Biochemist: The target is the molybdopterin synthase sulfur carrier subunit from Alteromonadaceae: MITVKTFAQVRELSGCGQLQVPFEAGLDVASLILRLQQQSPAWHDALEGTVLCAVNQTLCDSSALLNENDEVAFFPPVTGG

The starting antibody Fv is: VH: QVQLQESGPGLVKPSETLSLTCTVSGFSGKIYYDHWVRQAPGKGLEWLGVIDDGGVTIYNTPFTSRLTISVDTSKNQFSLKLSSVTAADTAVYYCARQDDYGDIHWGQGTLVTVSS VL: EIVLTQSPDFQSVTPKEKVTITCRASQSVEKAFHWYQQKPDQSPKLLIKHADELESGIPSRFSGSGSGTDFTLTINSLEAEDAATYYCQQGYIPLTTFGQGTKLEIK

Structural biologist: The structures and binding effects here all come from computation, not measurement.

Biochemist: Numbering each chain sequentially, does tyrosine in place of heavy Ile31 make a weaker or stronger partner for the target?

Structural biologist: Stronger, the prediction says. In CDR-H1, isoleucine touches only target Ala8. Tyrosine also reaches target Gln9 and Glu12 and hydrogen-bonds to the latter, which probably helps. That glutamate also gains a salt bridge with heavy Lys30 and escapes the like charge of heavy Asp53, although heavy Thr61 loses its hydrogen bond to target Gln57. This mutant becomes the template for further edits.

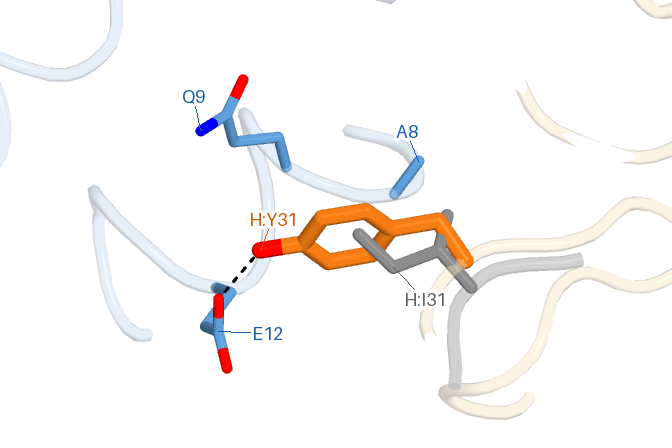
Tyrosine (new, orange) in place of heavy Ile31 (old, gray), with target Ala8, Gln9 and Glu12 in blue. In every panel, a dashed line is a polar contact in that particular model; the text counts only contacts that most of the models share.

Biochemist: What's the binding outcome of valine in place of heavy Tyr59?

Structural biologist: A predicted improvement. This CDR-H2 position hydrogen-bonds to target Gln57 through its backbone with either side chain, so the benefit may be indirect. Elsewhere, heavy Tyr33 settles against target Ala8, and light Ile93 against target Leu52 and Leu59. The valine joins the template.

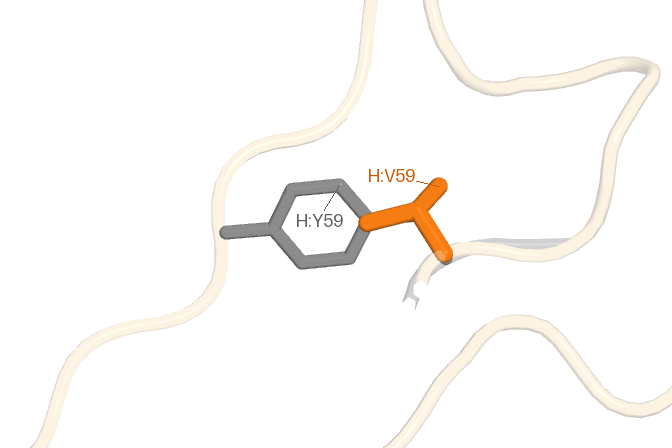
Valine in place of heavy Tyr59, with no target residue near enough to draw.

Biochemist: Would aspartate in place of light Lys31 make binding worse or better?

Structural biologist: Neither, as modelled. Neither residue makes a lasting target contact from this CDR-L1 position, which may be why reversing the charge matters little. The template keeps lysine.

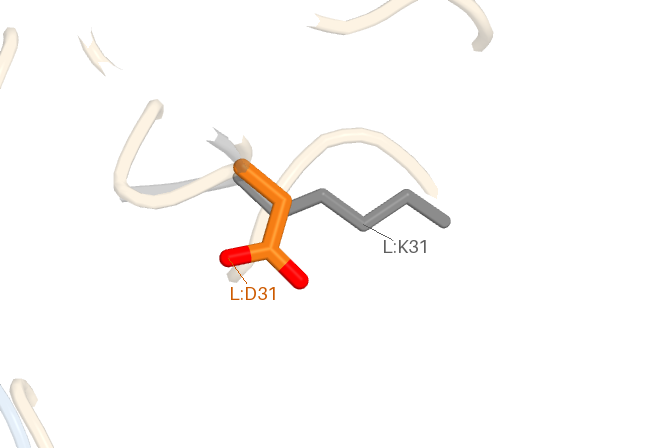
Aspartate in place of light Lys31, with no target residue within drawing range.

Biochemist: Any binding benefit from histidine in place of heavy Tyr31?

Structural biologist: No predicted benefit, and no harm. Like tyrosine, histidine lies against target Ala8, Gln9 and Glu12 and hydrogen-bonds to the glutamate. Either polar ring seems to serve, and tyrosine stays.

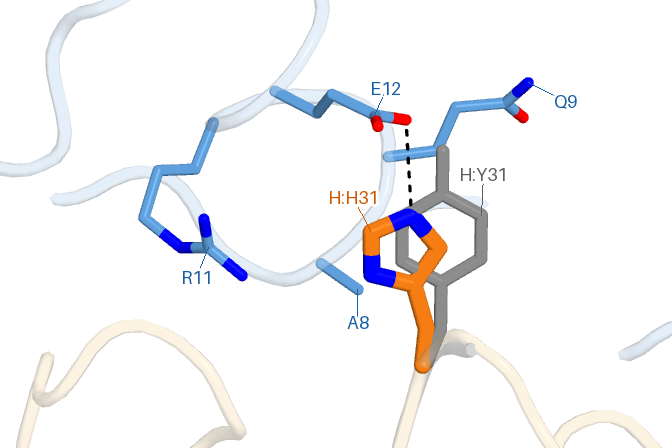
Histidine in place of heavy Tyr31, beside target Ala8, Gln9, Arg11 and Glu12.

Biochemist: Does phenylalanine in place of heavy Asp52 give the target a stronger partner than the template?

Structural biologist: No, a far weaker one is predicted. This CDR-H2 aspartate touches target Phe7, hydrogen-bonds to the backbone of target Ala8 and forms a salt bridge with target Arg11. Phenylalanine meets target Phe7 and Phe75 but can make neither polar link. The antibody shifts its pose, and heavy Asp53 loses its own bridge to that arginine. New nonpolar contacts from heavy Tyr33 and Ile58 apparently cannot compensate, so the edit is dropped.

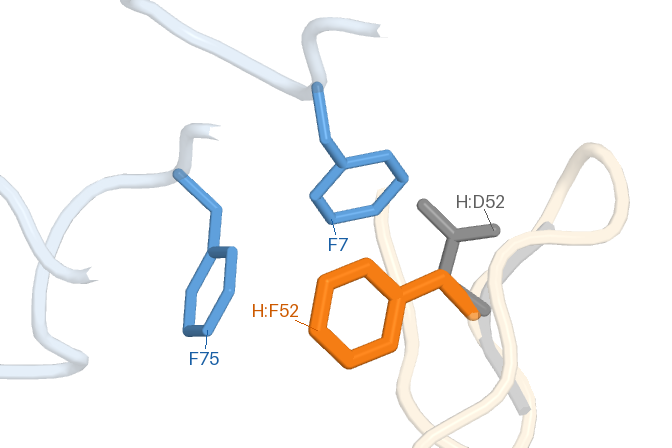
Phenylalanine in place of heavy Asp52, with the old binder laid onto the new pose near target Phe7 and Phe75.

Biochemist: Does serine in place of heavy Asp100 compromise recognition of the target?

Structural biologist: No, modelled recognition is unaffected. Both residues hydrogen-bond to target Thr79 through the CDR-H3 backbone, so the charge looks dispensable. Heavy Tyr101 gains a contact with that threonine to no clear advantage, and the template stands.

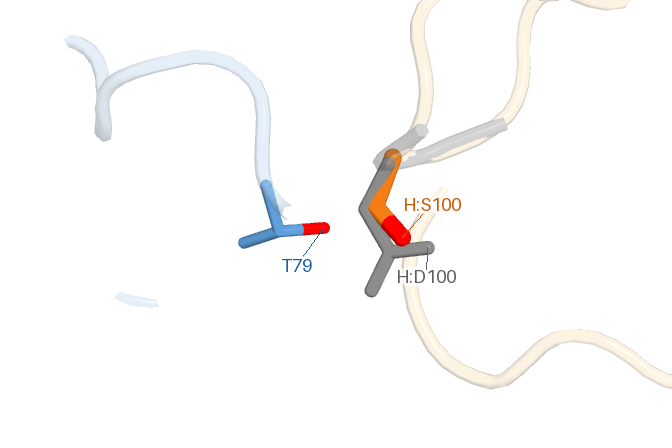
Serine in place of heavy Asp100, next to target Thr79.

Biochemist: Is the mutant with asparagine in place of heavy Tyr101 a weaker or stronger partner?

Structural biologist: Neither, by prediction. The tyrosine rests on target Gly80, whereas asparagine only grazes target Val78, and heavy Asp100 loses its hydrogen bond to the backbone of target Thr79. These contacts with the target's tail seem to contribute little. The template is unchanged.

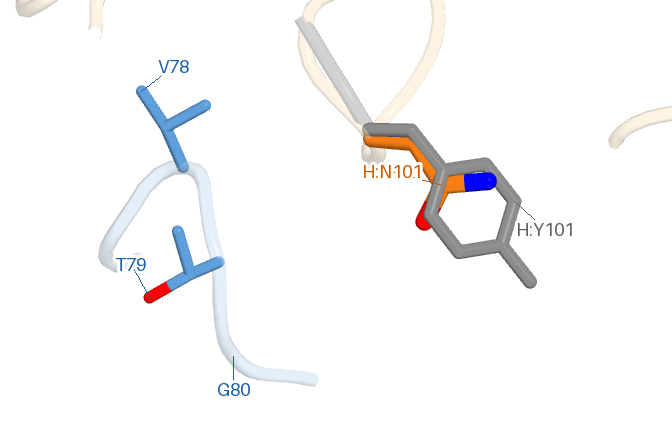
Asparagine in place of heavy Tyr101, with target Val78, Thr79 and Gly80.

Biochemist: What happens to binding with tryptophan in place of light Thr96?

Structural biologist: It is predicted to improve. Neither residue at this CDR-L3 position touches the target consistently, so the contacts don't explain the gain. The larger ring might support the neighbouring loops, but that is conjecture. The tryptophan goes into the template.

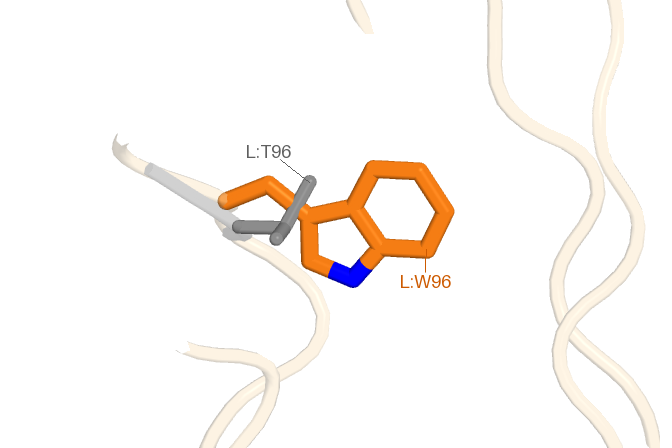
Tryptophan in place of light Thr96, with no target residue close enough to show.

Biochemist: Hypothetically, would glutamate in place of heavy Asp100 make the antibody worse at binding or better?

Structural biologist: Neither better nor worse, as computed. The backbone hydrogen bonds to target Thr79 disappear, and glutamate merely brushes target Val78, again suggesting that little depends on those bonds. Aspartate remains.

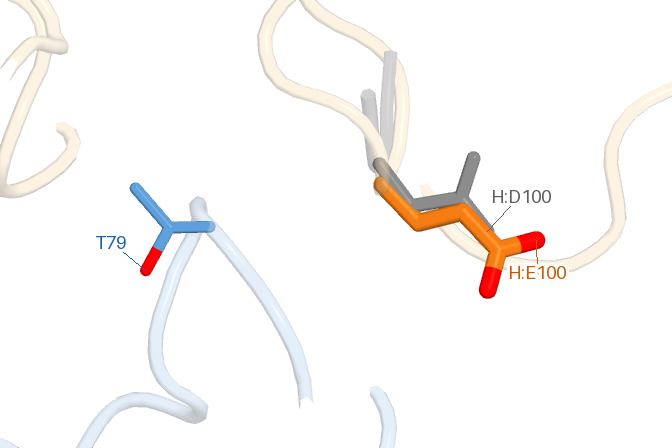
Glutamate in place of heavy Asp100, near target Thr79.

Biochemist: Is there any benefit from tyrosine in place of light Leu95?

Structural biologist: None. It's a large predicted liability. This CDR-L3 leucine fits against target Gln57 and Phe75, and tyrosine adds target Ala54. Light Tyr92 gains contacts with target Pro77 and Val78 but leaves target Leu59, while light Gln27 and heavy Asp100 each lose a hydrogen bond. The ring may be too bulky to fit without disturbing its neighbours. The template keeps leucine.

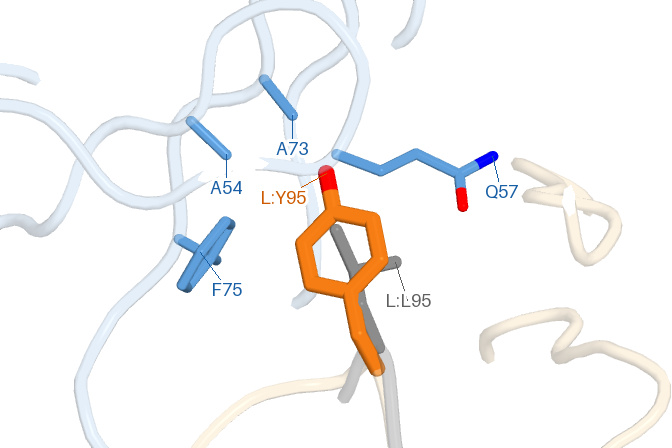
Tyrosine in place of light Leu95, among target Ala54, Gln57, Ala73 and Phe75.

Biochemist: Does phenylalanine in place of light Gln27 make a stronger partner than the template?

Structural biologist: No, an equivalent one in the model. This CDR-L1 glutamine touches target Leu59 and hydrogen-bonds to its backbone. Phenylalanine keeps the contact without the bond, while light Glu1 gains a backbone hydrogen bond with target Gln57. The changes may offset each other, and the edit isn't kept.

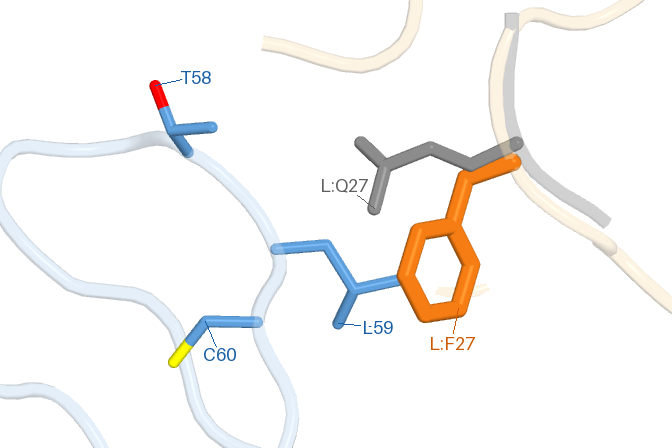
Phenylalanine in place of light Gln27, beside target Thr58, Leu59 and Cys60.

Biochemist: Is recognition compromised by threonine in place of heavy Val56?

Structural biologist: No, it's predicted to hold steady. In CDR-H2, valine touches target Lys5, Phe7 and Gly17. The similarly shaped threonine trades the glycine for target Thr6, hydrogen-bonding to its backbone. Heavy Asp52 and Ile58 add contacts, and heavy Asp100 loses a hydrogen bond. The new bond may only repay the cost of taking the hydroxyl out of water. Valine stays.

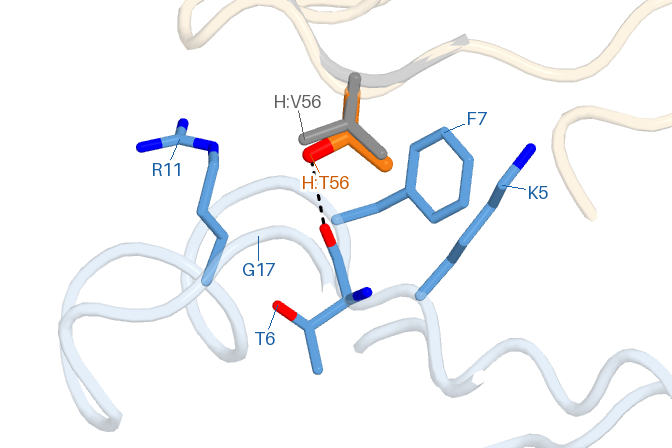
Threonine in place of heavy Val56, with target Lys5, Thr6, Phe7, Arg11 and Gly17.

Biochemist: Would binding be worse or better with glycine in place of heavy Asp52?

Structural biologist: Worse, by prediction. Glycine hardly reaches target Phe7, and the links to target Ala8 and Arg11 vanish. Light Ile2, Ile93 and Leu95 each lose a nonpolar contact too. The missing carboxylate is the likely cause, so the template retains it.

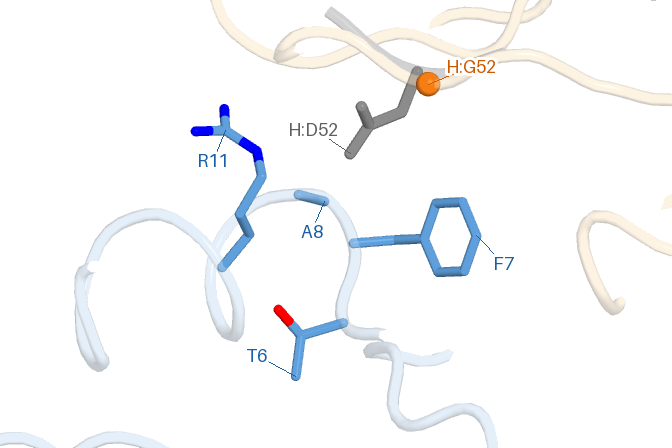
Glycine in place of heavy Asp52, near target Thr6, Phe7, Ala8 and Arg11.

Biochemist: Any gain from asparagine in place of heavy Tyr31?

Structural biologist: No gain or loss is expected. Asparagine gives up the ring's packing against target Gln9 and Glu12, yet still touches target Ala8 and hydrogen-bonds to the glutamate. Tyrosine, histidine and asparagine all make that bond and isoleucine cannot, so it probably matters more than size. The template keeps tyrosine.

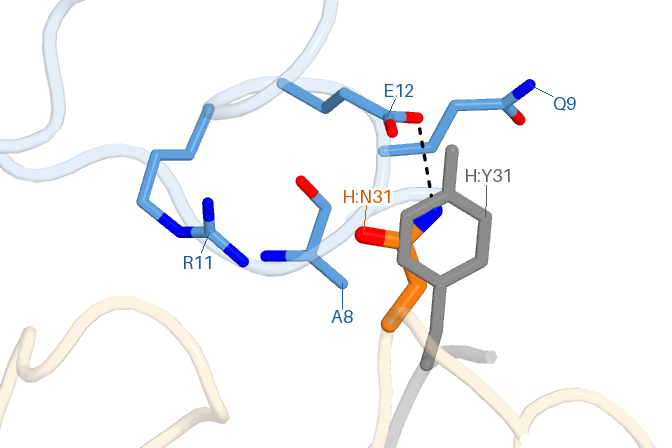
Asparagine in place of heavy Tyr31, alongside target Ala8, Gln9, Arg11 and Glu12.

Biochemist: Does the target get a stronger partner with threonine in place of heavy Asp52?

Structural biologist: No, a much weaker one, as modelled. Threonine still touches target Phe7, but replaces neither the hydrogen bond to target Ala8 nor the salt bridge with target Arg11. Some contacts with target Leu59 and Thr79 go as well. Being small and polar apparently isn't enough here, and aspartate stays.

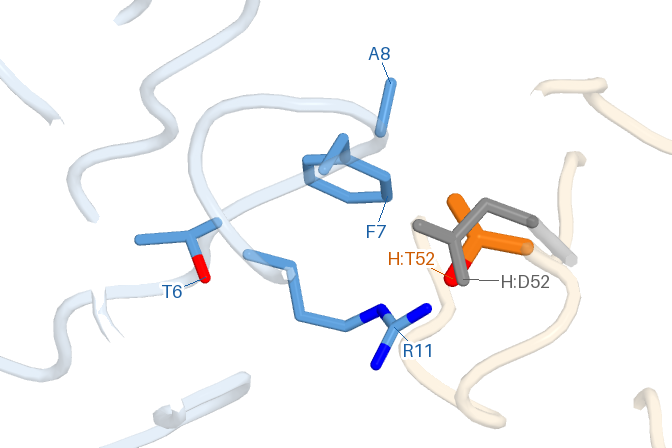
Threonine in place of heavy Asp52, with target Thr6, Phe7, Ala8 and Arg11.

Biochemist: Does tryptophan in place of light Leu95 compromise recognition?

Structural biologist: Yes, predicted recognition suffers. Tryptophan keeps leucine's contacts with target Gln57 and Phe75, adds target Ala54 and Ala73, and hydrogen-bonds to the glutamine's backbone. However, light Ile2 comes away from target Leu59, and light Ile93 from target Leu52. As with tyrosine, extra bulk seems to cost more nearby than it gains locally. The edit is left out.

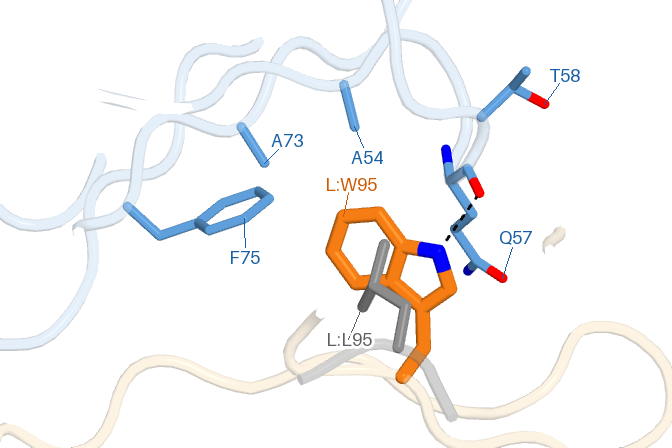
Tryptophan in place of light Leu95, among target Ala54, Gln57, Thr58, Ala73 and Phe75.

Biochemist: Which design comes out best overall?

Structural biologist: The template carrying heavy Tyr31, heavy Val59 and light Trp96, which is predicted to bind far better than the starting antibody: VH: QVQLQESGPGLVKPSETLSLTCTVSGFSGKYYYDHWVRQAPGKGLEWLGVIDDGGVTIVNTPFTSRLTISVDTSKNQFSLKLSSVTAADTAVYYCARQDDYGDIHWGQGTLVTVSS VL: EIVLTQSPDFQSVTPKEKVTITCRASQSVEKAFHWYQQKPDQSPKLLIKHADELESGIPSRFSGSGSGTDFTLTINSLEAEDAATYYCQQGYIPLWTFGQGTKLEIK

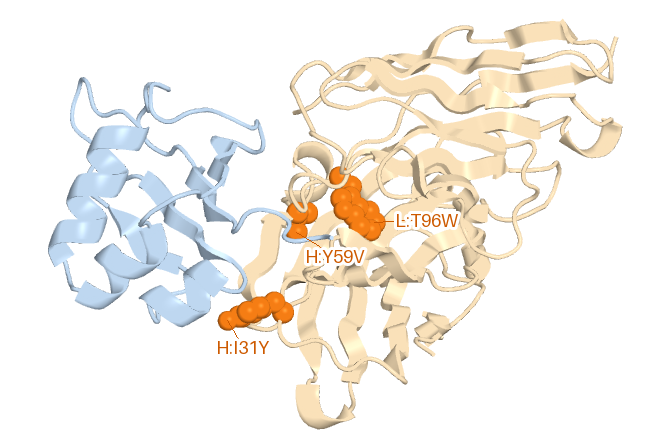
The whole final complex, with the target pale blue, the binder pale orange and the side chains that differ from the start as orange spheres.

Biochemist: So what does this target want from a binder?

Structural biologist: The predictions favor aspartate at heavy 52, facing target Arg11 and the backbone of target Ala8, and a hydrogen-bond donor at heavy 31 for target Glu12. Around these, heavy Tyr33, Val56 and Ile58 cover target Phe7, while light Tyr92, Ile93, Pro94 and Leu95 cover the nonpolar patch of target Leu52, Leu59 and Phe75. Valine at heavy 59 and tryptophan at light 96 are also favored, apparently for indirect reasons.

Heavy 56, 100 and 101 and light 27 and 31 tolerate the edits tried, without benefit. The predictions argue against removing the carboxylate at heavy 52, and against exchanging the moderately sized leucine at light 95 for a large aromatic, even one that touches more of the target.